Interviewer: What chemical problem does this site pose?

Designer: The target, an archaeal MBL fold metallo-hydrolase, offers a strand edge, a partly greasy helix and a histidine-rich pocket. A 76-residue minibinder has to reconcile backbone pairing, nonpolar packing and charge. All structures and binding changes here are computed, with none measured in a lab.

Interviewer: The target sequence is: MVVPPMIYEIISQSYSSNSYVITGDRTILIDPGLPGDPTLATYIARSEREIDVIINTHCHYDHIGGNWNTEIYVHEDDADAVETGDMKTAYSHFTSSFEGFPVARRLKEGDVVDIGDHELTVVHTPGHTSGSICLLDTATRTLFSGDTWFMNGIGRTDLPSGSFKSMEMSFKKLRGIEAEHICPGHGPSFENNIETIFRSFFEVI

The starting binder, our first parent, is: MKFPSFVLSAKERLEFAKEKLKEYRKMKKLTKKQKLVLQMVLNFLNFVPPRRRRRRRRGGDDDDDLFDFLDDDDIL

Modelled complex:
């Protein structure tokens, strides 16, 4: 029997975030991107599975604009912004108005999202936004890092609820994470380079 | 580790959206999944990217111009 893939990468080549689909007893979508992203729509059109839950890594519009009426999970510190379409989402960089979406679950550090045959653990990593999270899949040793950790950088911290100090503390936490593969909100996935990132952005000479 | 990956160019994204709209218009009834995909396609086709100074000529007004409005300063 061939074991089906459990993680699908939906890589944006443009202004939308990457999306990731994780399959199991339930199917999880991490960050739908901008409204109606056709790369995601291609996956949905070809898949026999329904998306059961959307998890937003944070509240920015390029990750959440494509949310739809289903169960949406997001960290409690970003949840009000997702629900109300508040300026913290930075929607005005993309569109003239944005109605939010009801949040079904307000996530906290250490929460587990059960997919059946494996699970995602919430790691609260404030810095890019106050409610930014990473999601750790211990079965595949994969971290979905949103806009916290990129192959050659860290997320910007100068937008509303951003904090460089929080980002540094979050990367101290990430130093101990048991992940080998990092799937970011933008750009390519990559192998864990935490020591290089820490030295480049956080160490004082 | 290698995961299956979906990657579409700006042109392919627009071609997909146009194709699905044409296909679904011909159908008498859509499944729940097809309704979601149709709504996504309509959202995509109606989405106006953030305003930036155009970097392309007027003669390049096909699908690629619609998706080149953003630059690094617009990435959140």
């Amino acid at each position: 029997m061939v074991v089906p893939p459990m993680i699908y990468e939906i890589i944006s080549q443009s202004y939308s975030s990457n999306s990731y689909v994780i399959t199991g007893d339930r199917t999880i979508l991490i960050d739908p991107g901008l409204p109606g992203d056709p790369t995601l729509a291609t996956y949905i059109a070809r898949s026999e599975r329904e998306i059961d839950v959307i998890i937003n890594t944070h509240c920015h519009y390029d990750h959440i604009g494509g949310n739809w009426n289903t169960e949406i999970y997001v960290h409690e510190d970003d949840a009000d912004a997702v629900e109300t379409g508040d300026m913290k989402t930075a929607y005005s960089h993309f569109t003239s108005s944005f109605e939010g979406f009801p949040v079904a679950r307000r996530l906290k550090e250490g929460d587990v999202v059960d997919i059946g045959d494996h699970e995602l653990t919430v790691v609260h990593t404030p810095g890019h936004t106050s409610g930014s999270i990473c999601l750790l899949d211990t079965a595949t040793r994969t971290l979905f890092s949103g806009d916290t950790w990129f192959m050659n950088g860290i997320g910007r911290t100068d937008l509303p609820s951003g904090s460089f100090k929080s980002m540094e503390m979050s990367f101290k936490k990430l130093r101990g994470i048991e992940a080998e593969h990092i799937c970011p909100g933008h750009g390519p996935s990559f192998e864990n380079n935490i020591e290089t990132i820490f030295r480049s952005f956080f160490e004082v000479i | 580790m290698k995961f299956p990956s979906f990657v579409l160019s700006a042109k392919e994204r627009l071609e997909f959206a146009k194709e699905k709209l044409k296909e679904y218009r011909k159908m008498k009834k859509l499944t729940k999944k097809q309704k979601l995909v149709l709504q996504m396609v309509l959202n995509f086709l109606n989405f106006v990217p953030p305003r930036r100074r155009r970097r392309r000529r007027r003669g390049g007004d096909d699908d690629d111009d619609l998706f080149d409005f953003l630059d690094d300063d617009d990435i959140l």

Mutations are always in the binder, and the residues they touch are the target's. Val7 lies against Ile11 and Gln13, and Phe44, in the second helix, against Gly36 and Pro38. Does Val7→Met with Phe44→Gln improve binding, or is it a liability?

Designer: It's a large predicted liability, leaving no reliable pose. Glutamine may be too polar for that patch, though methionine could share the blame.

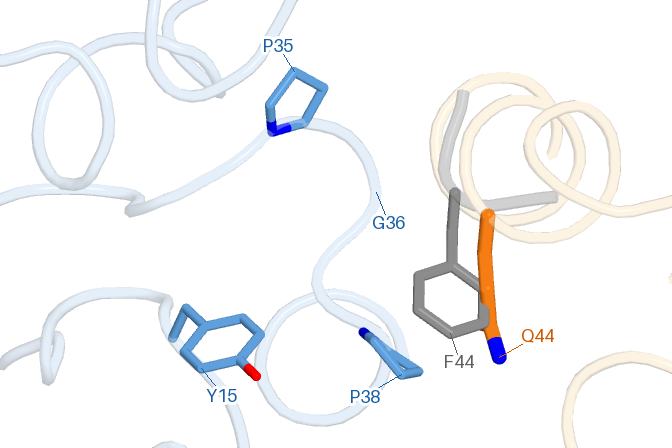
Phe44→Gln near target Pro35, Gly36 and Pro38, with the old side chain gray, the new one orange and target residues blue. Throughout, dashed lines are the polar contacts of just the one model drawn; the description keeps to bonds found in a majority of the models.

Interviewer: In the first helix, Arg13 touches Pro38, while Phe16 covers Pro38, Ala41 and Thr42. If I introduce Arg13→Asp and Phe16→Tyr, does binding go down?

Designer: Yes, predicted binding drops steeply, and the placement becomes uncertain. Aspartate might repel target Asp37, or the tyrosine hydroxyl might fit poorly.

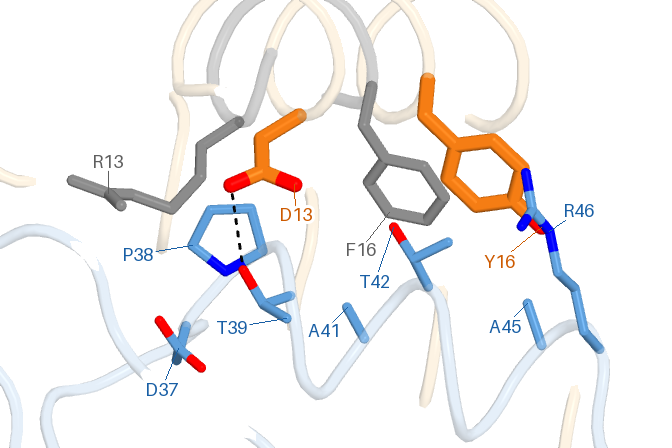
Arg13→Asp and Phe16→Tyr near target Asp37, Pro38, Ala41 and Thr42.

Interviewer: Phe6 pairs its backbone with Glu9 and Ile11 and nestles against Ile10, Thr42 and Tyr43. Phe67 grazes Tyr15. Estimate the effect of Phe6→His, Arg13→Gln and Phe67→Ile.

Designer: They likely impair binding severely. His6 keeps the pairing and Tyr43 but loses Ile10 and Thr42, suggesting that a polar ring fills this spot poorly. Gln13 still touches Pro38, and Ile67 makes no lasting contact.

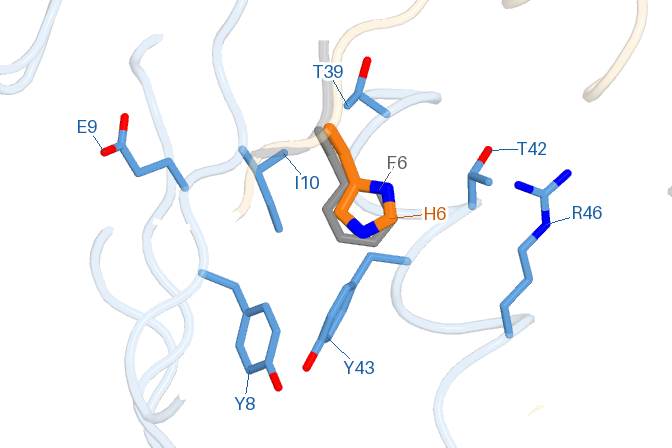
Phe6→His near target Ile10, Thr42 and Tyr43.

Interviewer: Phe3, in the N-terminal loop, rests on Ile7, Glu9 and His181, and Asp73 brushes Arg156. After Phe3→Glu, Arg13→Lys and Asp73→Pro, is binding going down?

Designer: Yes, it goes down in the model. Glu3 retains only Ile7, perhaps repelled by target Glu9. Lys13 keeps Pro38 and hydrogen-bonds to the Ser12 backbone, while Pro73 loses touch.

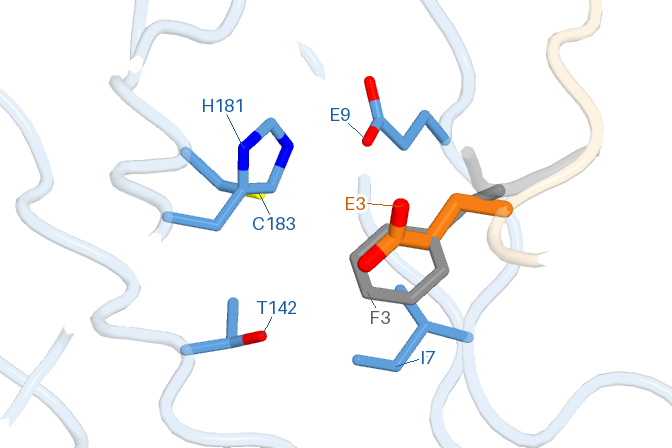
Phe3→Glu near target Ile7, Glu9 and His181.

Interviewer: Ser5 skims Glu9, and Pro50 sits on His93 and Phe94. Is the mutant with Ser5→Arg, Phe6→Asn and Pro50→Val predicted to bind more strongly?

Designer: No, it appears to bind more weakly. Arg5 meets Glu9, and Val50 shifts to Phe94 and Thr95. Asn6 keeps the backbone pairing but trades the ring's contacts for Thr39, again suggesting that pairing cannot replace nonpolar packing.

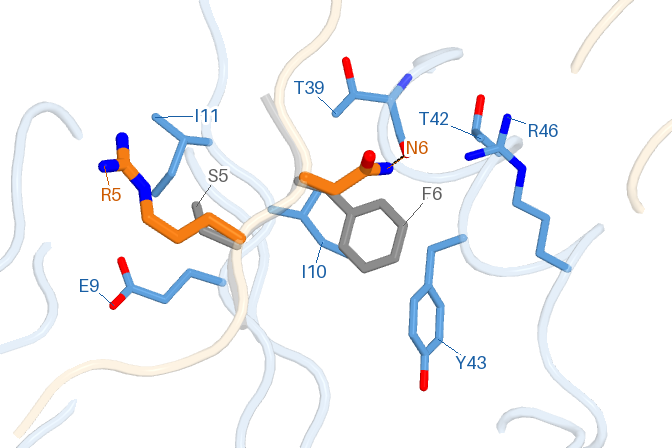
Ser5→Arg and Phe6→Asn near target Glu9, Ile10, Thr39 and Tyr43.

Interviewer: The terminal Leu76 occupies a pocket lined by His60, Asp62, Ala90, His93, Phe94 and Leu159. How does Leu76→Ile, with Phe3→Pro and Phe44→Trp, stack up against the parent?

Designer: Behind it, by prediction. Ile76 loses Ala90 but gains hydrogen bonds from its backbone to His60 and His128. Pro3 loses His181, and Trp44 keeps Gly36 and Pro38. These modest shifts don't identify a cause.

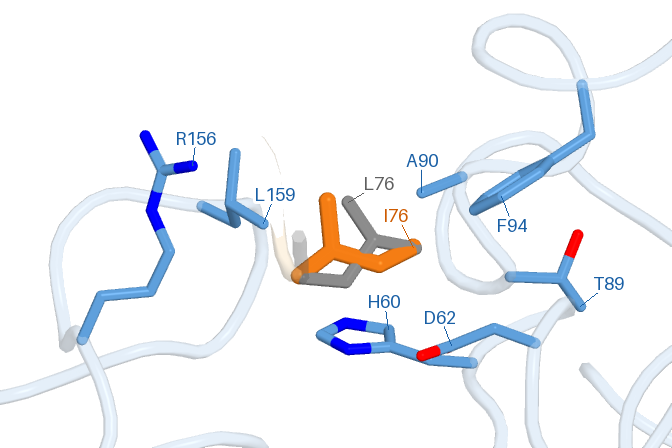
Leu76→Ile near target His60, Asp62, Ala90 and Phe94.

Interviewer: Lys2 has no regular partner, and Asn43, in the second helix, touches Pro35. Do Lys2→Asp and Asn43→Arg help or hurt?

Designer: They improve predicted binding, so this becomes the parent. Arg43 keeps Pro35 and hydrogen-bonds to the backbone of Gly65 and Asn67, plausibly thanks to its longer reach. Salt bridges also appear from binder Arg13 to target Asp37 and from binder Lys32 to target Glu50. Asp2 touches nothing steadily, but its contribution can't be separated out.

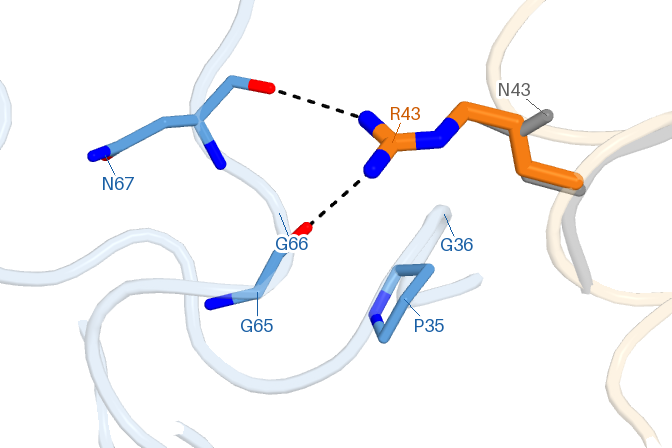
Asn43→Arg near target Pro35, Gly65 and Asn67.

Interviewer: Phe3 now touches Ile7, Glu9, Thr142 and Cys183, Val7 still meets Ile11 and Gln13, and Lys11 is free. If I introduce Phe3→Pro, Val7→Pro and Lys11→Arg, does binding fall?

Designer: Yes, sharply in the prediction, with no credible pose. Prolines restrict the backbone and could distort the segment that pairs with the target's strand.

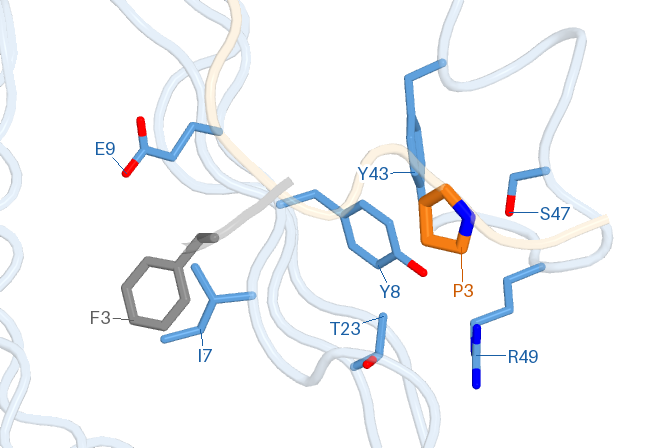
Phe3→Pro, overlaid on the parent's pose, near target Ile7, Tyr8 and Glu9.

Interviewer: Pro4 touches Tyr8 and pairs with Glu9. Phe47, past the second helix, contacts Leu34, Pro35, Tyr61 and Phe94. What is your estimate for Phe3→Leu, Pro4→Ala and Phe47→Tyr?

Designer: Binding is likely impaired. Ala4 adds backbone pairing with Ile7, but Leu3 loses Thr142 and Cys183, and Tyr47 disengages. Its hydroxyl may be unwelcome in that largely nonpolar patch.

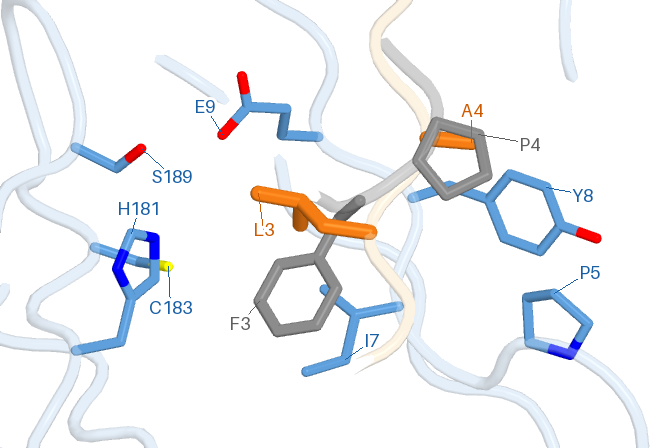
Phe3→Leu and Pro4→Ala near target Ile7, Tyr8, Glu9 and Cys183.

Interviewer: Arg13 engages Asp37, Pro38 and Thr39, Asp72 has no partner, and Leu76 is in its pocket. Does binding decline after Arg13→Ile, Asp72→Ser and Leu76→Phe?

Designer: Yes, the predicted decline is large. Ile13 touches Gln13 and Pro38 but cannot form the salt bridge. Ser72 stays unengaged, and Phe76 leaves the pocket. Either loss could matter.

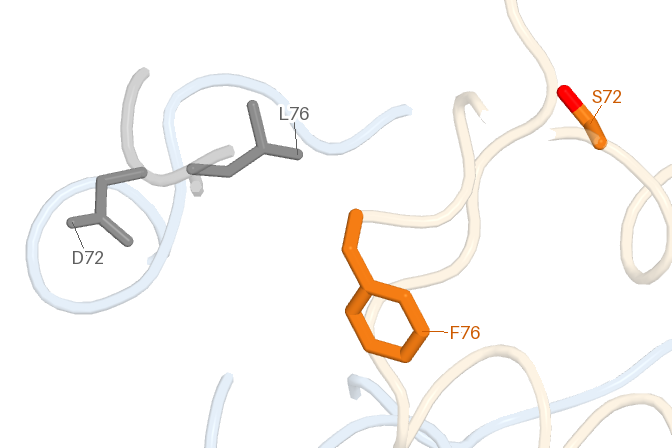
Asp72→Ser and Leu76→Phe, with the parent overlaid on the new pose and no target residue close enough to draw.

Interviewer: Lys32 pairs with Glu50, while Phe3 and Leu76 hold their usual sites. Is the Phe3→His, Lys32→Leu, Leu76→Thr mutant predicted to bind more tightly?

Designer: No, it appears far weaker and has no dependable pose. Removing a salt bridge while making both end contacts more polar may be too much at once.

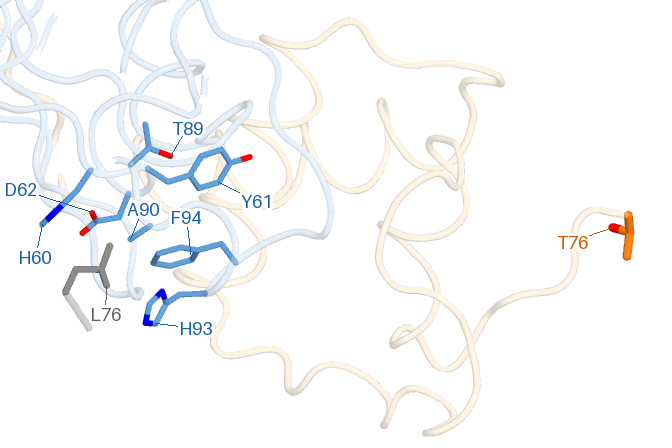
Leu76→Thr, overlaid on the parent's pose, near target His60, Asp62 and Phe94.

Interviewer: Met1 grazes His181, Asp73 now lacks a steady contact, and Asp74 brushes Phe94. Where do Met1→Ser, Asp73→Asn and Asp74→Glu stand against the parent?

Designer: Ahead of it in predicted binding, and all are carried forward. Ser1 settles against His181, the Asn73 backbone hydrogen-bonds to Arg156, and Glu74 lightly touches His93 and Arg156. Both ends may seat better, though no single mutation can take the credit.

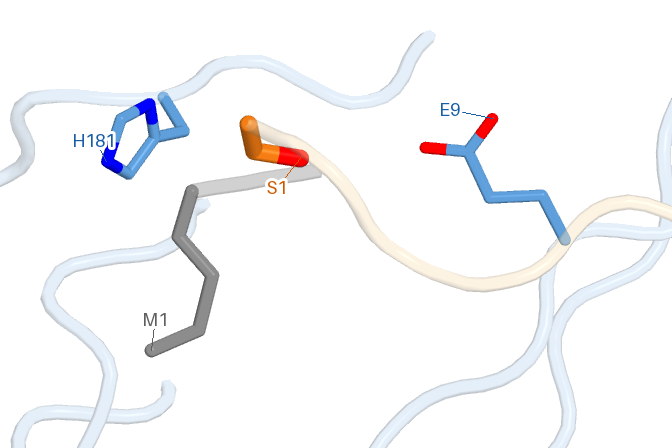
Met1→Ser near target Glu9 and His181.

Interviewer: Lys22 makes no steady contact, and Val7 and Leu76 keep their partners. Are Val7→Pro, Lys22→Glu and Leu76→Ile an improvement or a liability?

Designer: A major liability, as modelled. None of the new residues holds the target, and binder Phe6 loses both Ile10 and its backbone bond to Ile11. That fits proline disturbing the neighboring strand pairing.

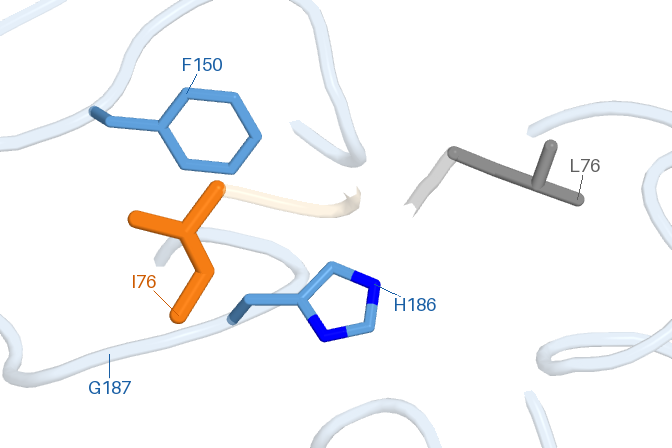
Leu76→Ile, with the parent overlaid on the new pose, near target Phe150, His186 and Gly187.

Interviewer: Lys33, in the second helix, lies on Ile44 and Ala45 and hydrogen-bonds to the Ser47 backbone. If I introduce Lys33→Arg with Val7→Pro, does binding drop?

Designer: Yes, it is expected to drop heavily, and no pose is trustworthy. Arginine preserves the charge, so I suspect the recurring proline, though it never appears alone.

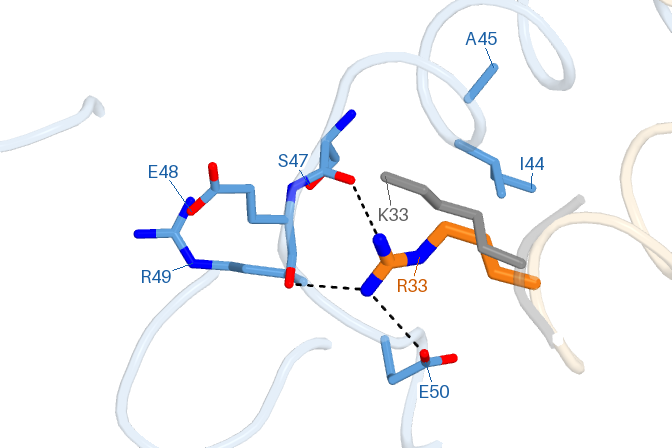
Lys33→Arg near target Ile44, Ala45 and Ser47.

Interviewer: Leu70 touches Tyr15 and Phe94. Estimate whether Leu70→Met with the pocket mutation Leu76→Tyr improves, impairs or maintains binding.

Designer: It likely maintains binding, and the parent stays. Met70 only skims His93 and Phe94. Tyr76 keeps Leu159, and its backbone hydrogen-bonds to His58, which may offset lost packing. So position 76 can tolerate a ring, and size alone is unlikely to explain the Phe76 result.

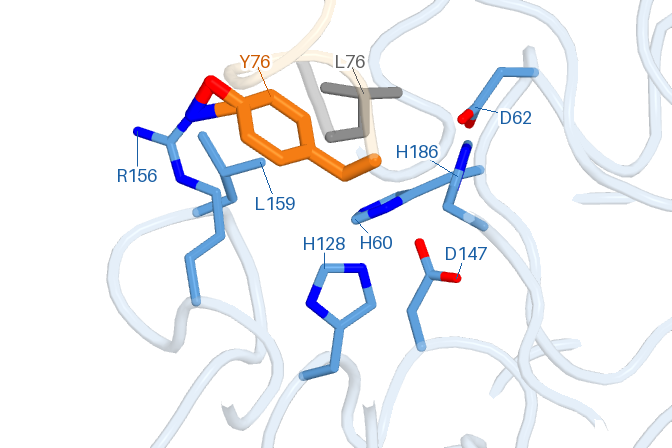
Leu76→Tyr near target His60, Asp62 and Leu159.

Interviewer: Phe3 currently rests on Ile7 and Glu9, and Pro50 on His93 and Phe94. After Phe3→Pro, Pro50→Glu and Leu76→Ile, does binding go down?

Designer: Yes, a long way in the model. Pro3 keeps its partners and adds His181, but Glu50 and Ile76 detach, and binder Phe47 loses Leu34, Pro35 and Tyr61. Isoleucine stayed in the pocket in an earlier mutant, so the new charge may be dislodging this region.

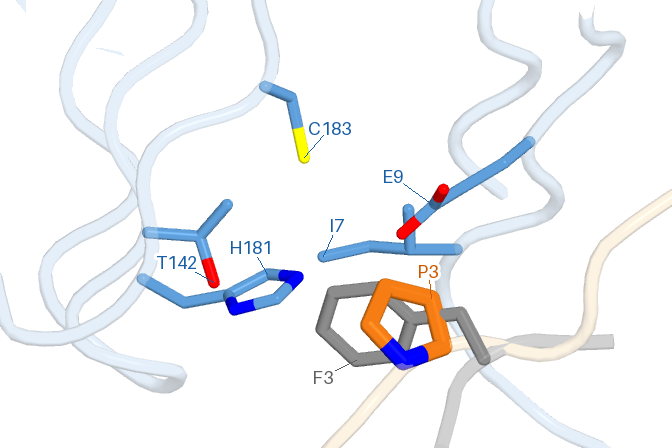
Phe3→Pro near target Ile7, Glu9 and His181.

Interviewer: Phe69, in the third helix, has no steady partner. Is Phe69→Trp, with Val7→Pro by the strand and Leu76→Ile in the pocket, predicted to bind more strongly?

Designer: No, it appears much weaker, without a convincing pose. Every mutant carrying Pro7 fares this badly, which points toward a backbone problem.

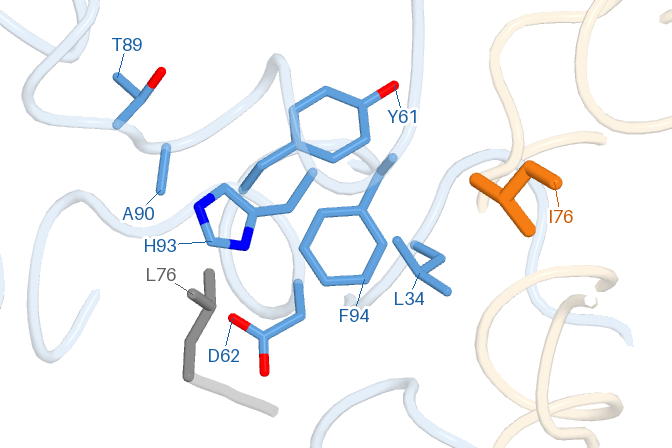
Leu76→Ile, overlaid on the parent's pose, near target Asp62, Ala90, His93 and Phe94.

Interviewer: Which design is best overall?

Designer: The one carrying Met1→Ser, Lys2→Asp, Asn43→Arg, Asp73→Asn and Asp74→Glu. It is predicted to bind far better than the start, with a confidently modelled interface.

Its sequence is: SDFPSFVLSAKERLEFAKEKLKEYRKMKKLTKKQKLVLQMVLRFLNFVPPRRRRRRRRGGDDDDDLFDFLDDNEIL

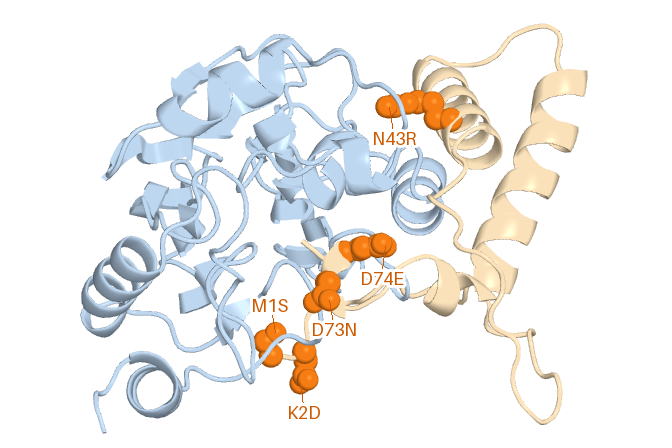
The whole final complex, with the target pale blue, the binder pale orange and side chains that differ from the start as orange spheres.

Interviewer: What does this target want from a binder?

Designer: The predictions favor an extended N-terminus whose residues 4 and 6 pair with the backbone of target Glu9 and Ile11, supported by phenylalanines at 3 and 6 and valine at 7. They favor a nonpolar face of binder Phe16, Leu36, Val37, Met40 and Phe44 over the target's Pro38 helix, with Phe47 and Pro50 near target Phe94. Around that face, binder Arg13 and Lys32 meet acidic partners, while Lys33 and Arg43 reach the target's backbone. Leucine suits position 76, although tyrosine is tolerated alongside Met70.

They disfavor proline at 7, polar replacements for the contacting phenylalanines, glutamate at 50 and losing Arg13. Because the mutations always come in groups, each of those preferences is an inference.